Editing a minibinder against PTS sugar transporter subunit IIA

The target is PTS sugar transporter subunit IIA: MDLASIIDRERCCVLNEKSKTEIIIELANSLEDFSGPQLNGGPIDIEELKKELFYREQLMSTGLGLGLAVPHVRFSGVKSPIVIAGIQPAGISDYESLDGNPVNIVIMIIVGENQHKQHIRLLSMIASRLKDNDLKQALLSAKNGDEIYSLLAGGGQLND

The starting binder is: NEEEEEEEEALGAYSSEADIELLREQLDVLSSVFPDYMRVLYRRVEPVAKSPNRALILVAQLL

Structure prediction before any mutation:
Amino acid sequence: MDLASIIDRERCCVLNEKSKTEIIIELANSLEDFSGPQLNGGPIDIEELKKELFYREQLMSTGLGLGLAVPHVRFSGVKSPIVIAGIQPAGISDYESLDGNPVNIVIMIIVGENQHKQHIRLLSMIASRLKDNDLKQALLSAKNGDEIYSLLAGGGQLND
Amino acid sequence: NEEEEEEEEALGAYSSEADIELLREQLDVLSSVFPDYMRVLYRRVEPVAKSPNRALILVAQLL
């Protein structure tokens, strides 16, 4: 499994300046029309997804540090990972992060109920990619979702 | 019981020594990149973790 195999171009976006709550809602709402093979049975119940995402955030903020947050949930509505990436260059100041940096990069991760190992593997992969400061700076300068996708999925492949 | 059903589910996912070793390597990557965040997680589980391996699993649950 690599990021290129789990990230779709349609699930990468540049975010407007909004609160933590609004960002999480916006990213979750982006799945209203989702019809991919990751579904477990039927369409995603967006209201249940939001409820579970916010429950997880209440236990401990997902602001990991260095401008990265990973709102996430194990969710029975999916059977394989869905990743949504949002970039906010100005920073999301109310997204609590232990190192005090504003959050600029939000990667939402939705995995199936029995996918504990996949979740940790994804977090480890994301951490390894985002310790690259050149990649982080390129992400913060991206003008649209297509650029974000190209940076995360392919590392320097800009064929469009 | 401080070892809740969620810990039992995570223990099922990490049932072999190979599973635990891979988890340790992955959490080490996370600790190297996000040391402050991971330190808080390890401190949070320390009072209830009964062994170093259980601490890894509990941290994985909190992530």
């Amino acid at each position: 499994m690599d990021l290129a195999s789990i990230i779709d171009r349609e699930r990468c976006c540049v975010l407007n300046e909004k609160s933590k709550t609004e960002i999480i809602i916006e990213l979750a709402n982006s799945l209203e029309d989702f019809s991919g093979p990751q579904l477990n049975g039927g369409p995603i119940d967006i209201e249940e997804l939001k409820k579970e995402l916010f429950y997880r955030e209440q236990l401990m903020s997902t602001g990991l540090g260095l401008g990265l947050a990973v709102p996430h949930v194990r969710f029975s509505g999916v059977k394989s990972p869905i990743v949504i990436a949002g970039i906010q260059p100005a920073g999301i100041s109310d997204y609590e992060s232990l190192d005090g940096n504003p959050v600029n990069i939000v990667i939402m991760i939705i995995v199936g109920e029995n996918q504990h190992k996949q979740h940790i593997r994804l977090l480890s992969m994301i951490a390894s990619r985002l310790k690259d400061n050149d990649l982080k700076q390129a992400l913060l300068s991206a003008k649209n979702g297509d650029e974000i996708y190209s940076l995360l999925a392919g590392g320097g492949q800009l064929n469009d | 019981n401080e070892e809740e059903e969620e810990e039992e589910e995570a223990l099922g996912a990490y049932s072999s020594e190979a599973d635990i070793e891979l988890l340790r390597e992955q959490l080490d990557v996370l600790s190297s990149v996000f040391p402050d965040y991971m330190r808080v997680l390890y401190r949070r589980v320390e009072p209830v973790a009964k062994s170093p391996n259980r601490a890894l699993i509990l941290v994985a649950q909190l992530l």

All structures and effects on binding described here are computed predictions, not measurements.

The first mutant changes binder Phe34 to Pro and Leu63 to Glu. Phe34, in a loop, lies against target Leu64, Gly65, Leu66, Leu68 and Ala127, while the terminal Leu63 side chain meets target Ile120 and Leu123. The predicted effect is strongly negative, so the starting design remains the baseline. Glu63 gains a salt bridge to target Arg56, but Pro34 only grazes the leucine-rich loop. Uncovering that hydrophobic patch probably outweighs the new charge pair.

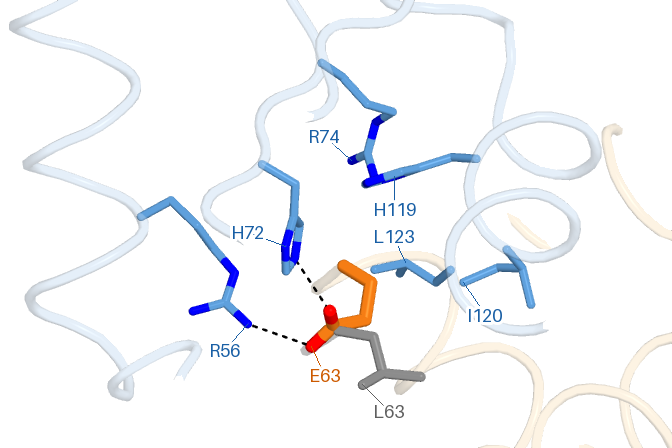
Leu63 to Glu near target Arg56, His72 and His119, with the old side chain gray, the new one orange and target residues blue. The close-ups each come from a single predicted structure, whose polar contacts are dashed; the description keeps to bonds found in a majority of the models.

The next mutant pairs Phe34 to Trp with Tyr37 to Ile. Tyr37, in helix 3, touches target Met60, Gly63, Leu64 and Leu98 and hydrogen bonds to the Ser61 backbone. Again the predicted effect is strongly negative. Trp34 loses target Gly65, and Ile37 keeps only the two leucines. Both replacements are hydrophobic, which suggests that this surface also demands a particular shape.

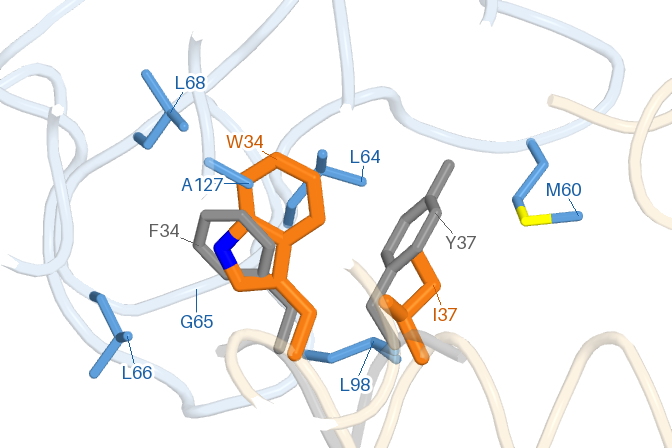
Phe34 to Trp and Tyr37 to Ile, with target Met60, Leu64, Gly65 and Leu98.

Asp36 to Glu and Tyr37 to Arg alter neighbors in helix 3, where Asp36 only brushes target Leu98 and Asp99. Their predicted effect is negative. Glu36 reaches target Leu98, and Arg37 bonds to the backbone of target Ser61 and Gly63, but binder Val40 leaves target Met60 and binder Arg44 loses its bond to target Leu59. The new bonds apparently fail to offset the disturbance nearby.

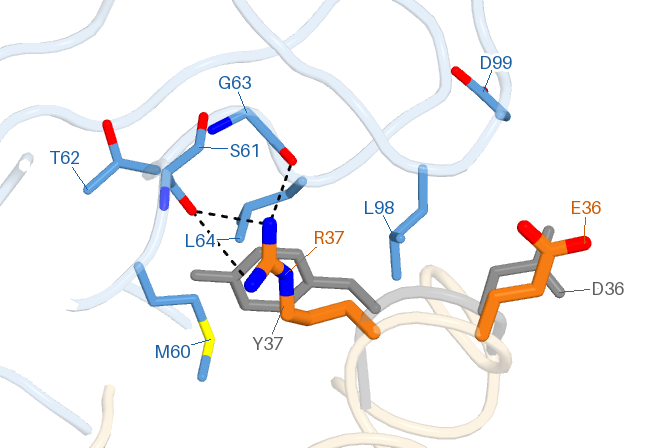
Tyr37 to Arg and Asp36 to Glu, with target Met60, Ser61, Gly63 and Leu98.

Leu30 to Phe comes with Phe34 to Tyr. Leu30, in helix 2, rests against Leu123 and Ser124 on a target helix. The pair has a negative predicted effect. Tyr34 keeps the old ring's partners, while Phe30 trades target Ser124 for Leu64 and Ala127. Binder Tyr37, Val40 and Leu63 all lose contacts, so the added bulk may shift how the binder sits.

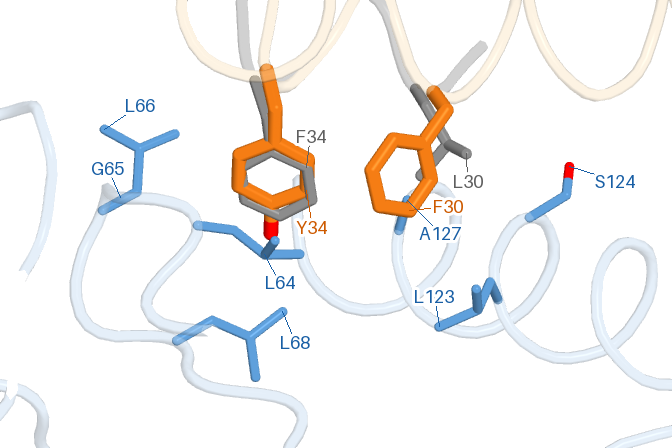
Phe34 to Tyr and Leu30 to Phe, with target Leu64, Leu66, Leu123 and Ala127.

Also in helix 2, Asp19 to Thr is combined with Val29 to Phe. Asp19 forms a salt bridge with target Lys117, whereas Val29 just skims target Ser124, Ala127 and Ser128. The prediction is negative. Phe29 settles onto those residues and target Lys131, but Thr19 has no lasting partner, and binder Gln26 and Leu30 lose target Ser124. The missing salt bridge and crowding by the ring could both contribute.

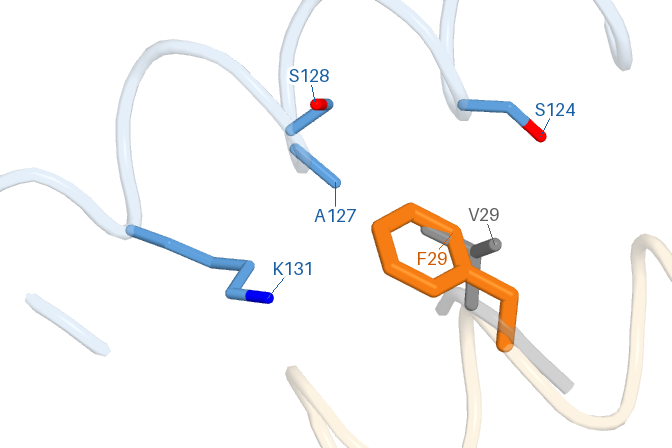
Val29 to Phe, with target Ser124, Ala127, Ser128 and Lys131.

Another mutant changes Glu9 to Arg in helix 1 and Gln61 to Ala in helix 4. Glu9 makes no persistent contact, and Gln61 lightly touches target Arg74 and His116. The predicted effect is positive, and both edits enter the baseline. Arg9 approaches target Glu113, Asn114 and His116, while the Ala61 backbone hydrogen bonds to target Arg74. A positive charge may suit the surroundings of Glu113, and a smaller side chain may let the backbone approach Arg74, but neither edit is tested alone.

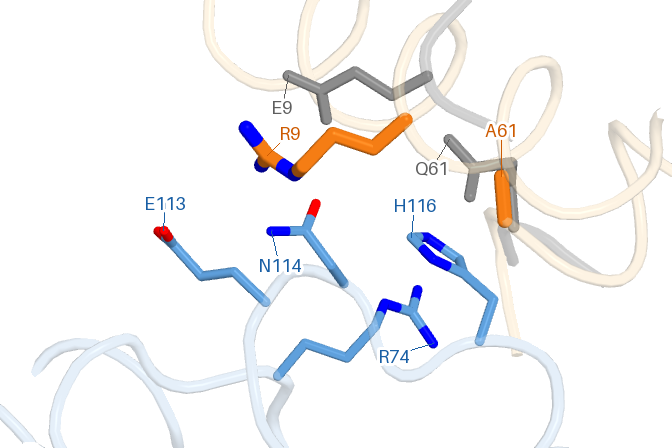
Gln61 to Ala and Glu9 to Arg, with target Arg74, Glu113, Asn114 and His116.

On this baseline, Tyr37 to Ile is paired with Leu41 to Glu. Both old residues touch target Met60, and Tyr37 here bonds to target Arg56 as well as Ser61. The effect is predicted to be negative. Ile37 meets target Met60, Leu64 and Leu98 but makes neither bond, and Glu41 stays against Met60. Losing the hydroxyl and placing a charge beside methionine are both plausible costs.

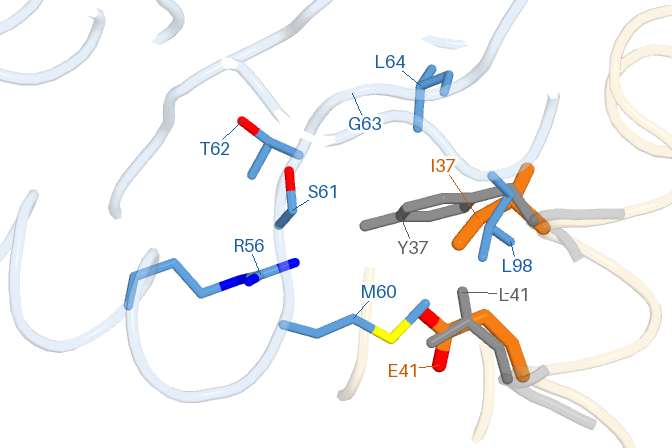
Tyr37 to Ile and Leu41 to Glu, with target Arg56, Met60, Ser61 and Leu64.

Ala10 to Asn and Leu30 to Gln put amides where Ala10 touches target His116 and Leu30 touches target Leu123 and Ser124. A large negative effect is predicted. Asn10 hardly reaches His116, and binder Tyr14 loses its bond to that residue's backbone. Gln30 bonds to the Leu123 backbone but leaves Ser124. That bond may not repay the cost of taking a polar group out of water.

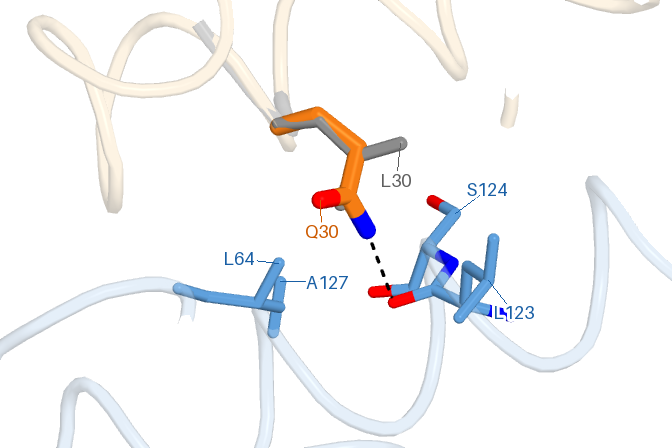
Leu30 to Gln, with target Leu64, Leu123, Ser124 and Ala127.

Ala10 to Glu and Tyr14 to Phe both involve partners of target His116. Tyr14, in a loop, bonds to its backbone and also lies against target Lys117. Here the predicted effect is negative. Phe14 preserves the packing without the hydrogen bond, Glu10 only grazes His116, and binder Ala61 loses its bond to target Arg74. The site seems to prefer a small residue at 10 and a hydroxyl-bearing ring at 14.

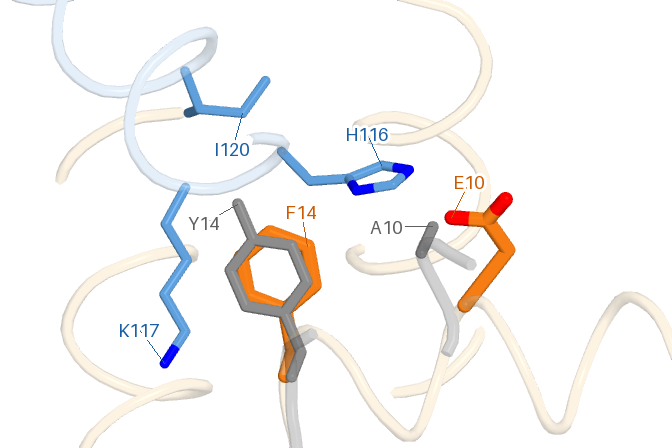
Tyr14 to Phe and Ala10 to Glu, with target His116, Lys117 and Ile120.

Next come Glu2 to Pro and Gln26 to Asp. Glu2, at the start of helix 1, brushes target Tyr55, and Gln26, in helix 2, lies along target Ile120, Arg121 and Ser124. Together they have a positive predicted effect and are carried into the baseline. Asp26 keeps those partners and adds a salt bridge to Arg121 and a hydrogen bond to Ser124. Pro2 remains peripheral, so the aspartate offers the likelier explanation, although the edits are not separated.

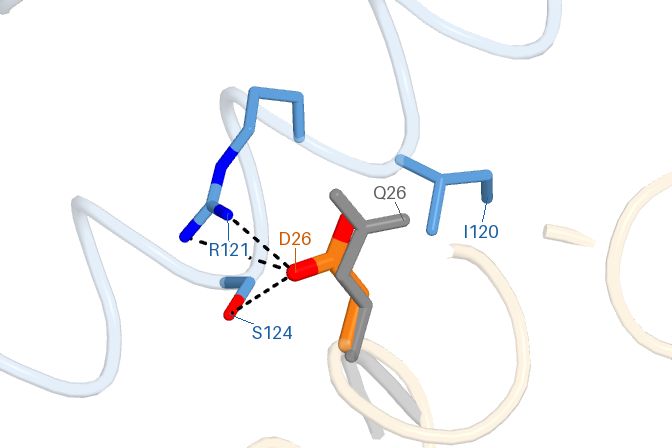
Gln26 to Asp, with target Ile120, Arg121 and Ser124.

Asp26 to Ser replaces that new partner of target Arg121, while Leu30 to Ile changes the branching beside target Leu123 and Ser124. The predicted effect comes out negative. Ile30 retains the leucine's partners, but Ser26 loses the salt bridge and hydrogen bond, and binder Ala10 leaves target His116. This is consistent with a useful role for the carboxylate at 26.

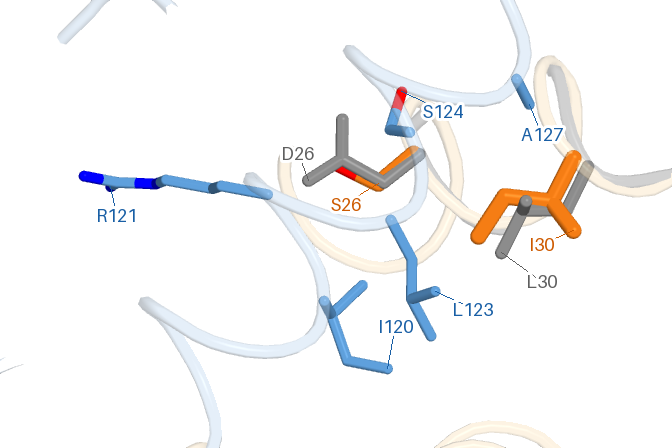
Leu30 to Ile and Asp26 to Ser, with target Arg121, Leu123 and Ser124.

Glu6 to Trp is tried with Tyr14 to Leu. Glu6, in helix 1, forms a salt bridge with target Arg74 and, like Tyr14, hydrogen bonds to target His116. This mutant's predicted effect is negative. Trp6 only skims Arg74, and Leu14 touches target His116 and Lys117 without bonding. Hydrophobic bulk appears to be a poor substitute for polar links here.

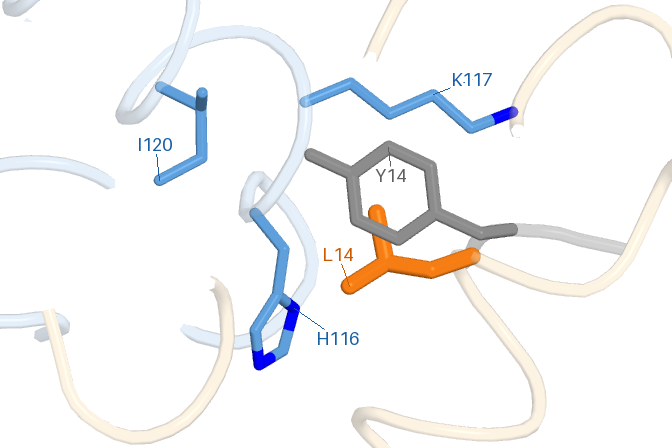
Tyr14 to Leu, with target His116, Lys117 and Ile120.

Glu3 to Gln and Glu6 to Gln neutralize two acids, the first lightly touching target Tyr55 and Leu59, the second paired with target Arg74. The predicted effect is roughly neutral, and the baseline is kept. Gln6 gives up the salt bridge but bonds to target His116 through both side chain and backbone. Binder Arg9 gains a salt bridge to target Glu113 and a hydrogen bond to target Asn114, so gains may balance losses.

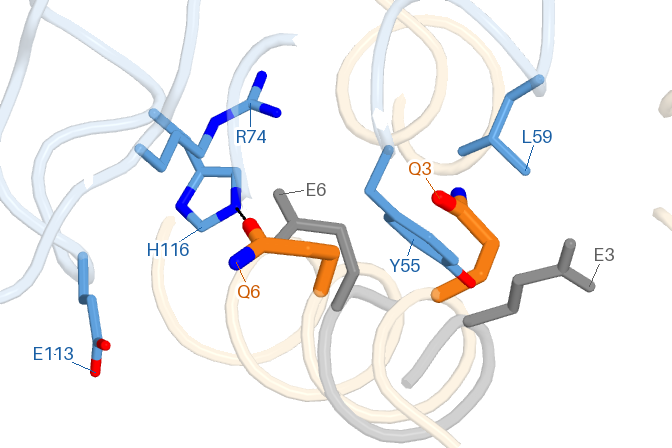
Glu6 to Gln and Glu3 to Gln, with target Tyr55, Leu59, Arg74 and His116.

Phe34 to Ile, facing the target's leucine-rich loop, is combined with Val40 to Trp, where the valine touches target Met60 and Leu98. A negative effect is predicted. Trp40 finds no additional partner, and Ile34 retains only target Leu64. The shorter, branched side chain probably cannot span the patch that the ring covers.

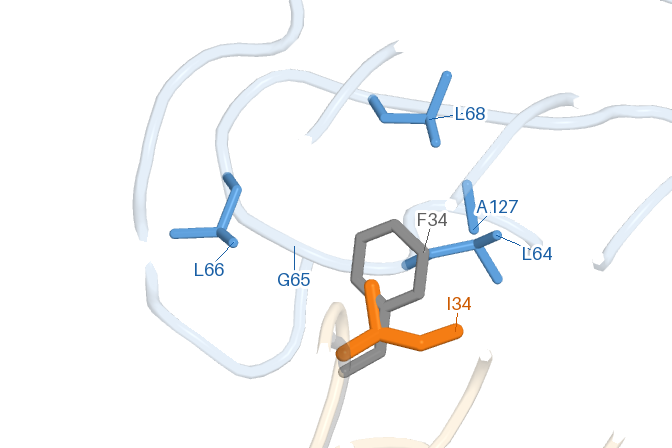
Phe34 to Ile, with target Leu64, Gly65, Leu66, Leu68 and Ala127.

Tyr14 to Thr and Phe34 to Leu replace the rings beside target His116 and the leucine-rich loop, respectively. The prediction is strongly negative. Thr14 makes no lasting contact, and Leu34 holds only target Leu64. Binder Glu6 also loses its bonds to target Arg74 and His116. Loosening two separate parts of the interface may explain the size of the effect.

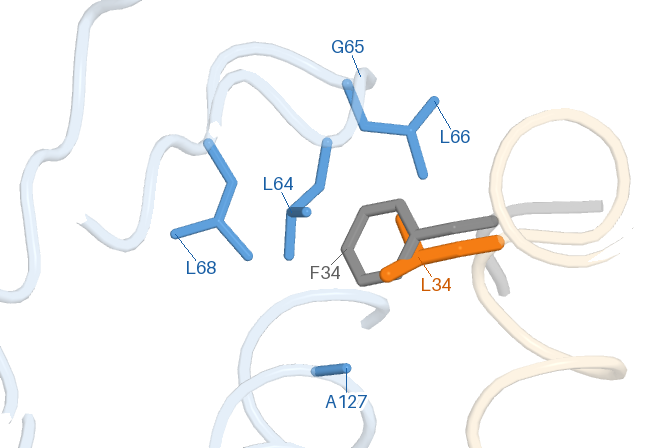
Phe34 to Leu, with target Leu64, Gly65, Leu66, Leu68 and Ala127.

Leu30 to Tyr, beside target Leu123 and Ser124, accompanies Arg44 to Gly in helix 3, where the arginine leans on target Met60. The predicted effect is large and negative. Tyr30 shifts toward target Leu64 and Ala127, as Phe30 does, and binder Tyr37 again loses target Gly63. Gly44 has no stable contact. The ring may crowd its neighbors, while glycine may also weaken the helix.

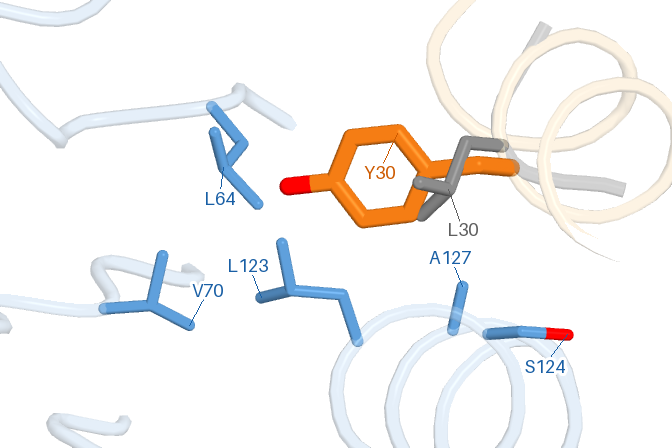
Leu30 to Tyr, with target Leu64, Val70, Leu123 and Ala127.

Leu27 to Phe is paired with Tyr37 to Asn. Leu27, in helix 2, just reaches target Ile120, while Tyr37 lies along the target loop from Met60 to Leu64. The predicted effect is negative. Phe27 makes fuller contact with Ile120, but Asn37 touches only target Leu64 and Leu98. Although polar, it seems too short to preserve the bond to target Ser61.

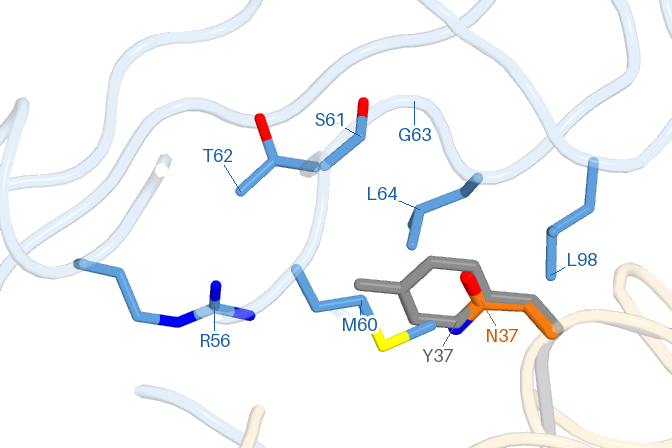
Tyr37 to Asn, with target Met60, Ser61, Leu64 and Leu98.

The best design by prediction carries Glu2 to Pro, Glu9 to Arg, Gln26 to Asp and Gln61 to Ala: NPEEEEEERALGAYSSEADIELLREDLDVLSSVFPDYMRVLYRRVEPVAKSPNRALILVAALL

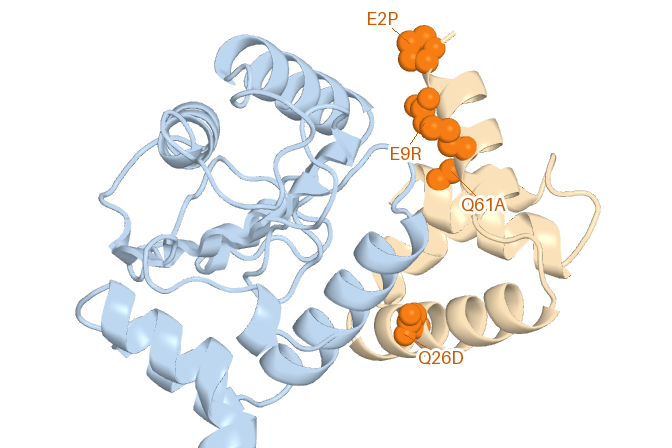
The final complex, with the target pale blue, the binder pale orange and side chains that differ from the start as orange spheres.

Because every mutant carries two edits, preferences at single positions remain inferences. The predictions favor a closely fitted hydrophobic center, with binder Phe34 across the target's leucine-rich loop, Leu30 against target Leu123, and Tyr37 covering target Met60 while bonding to the Ser61 backbone. Binder Val40, Leu41 and Arg44 also meet that methionine, and Leu63 meets target Ile120 and Leu123.

Around this center, they favor matched polar groups: Asp26 for target Arg121 and Ser124, Asp19 for target Lys117, Arg9 near target Glu113, and Tyr14 and either Glu or Gln at 6 for target His116. Alanine suits binder positions 10 and 61. They disfavor rings or an amide at 30, smaller or bulkier replacements for Phe34, replacing either interface tyrosine, and giving up polar links in exchange for hydrophobic bulk.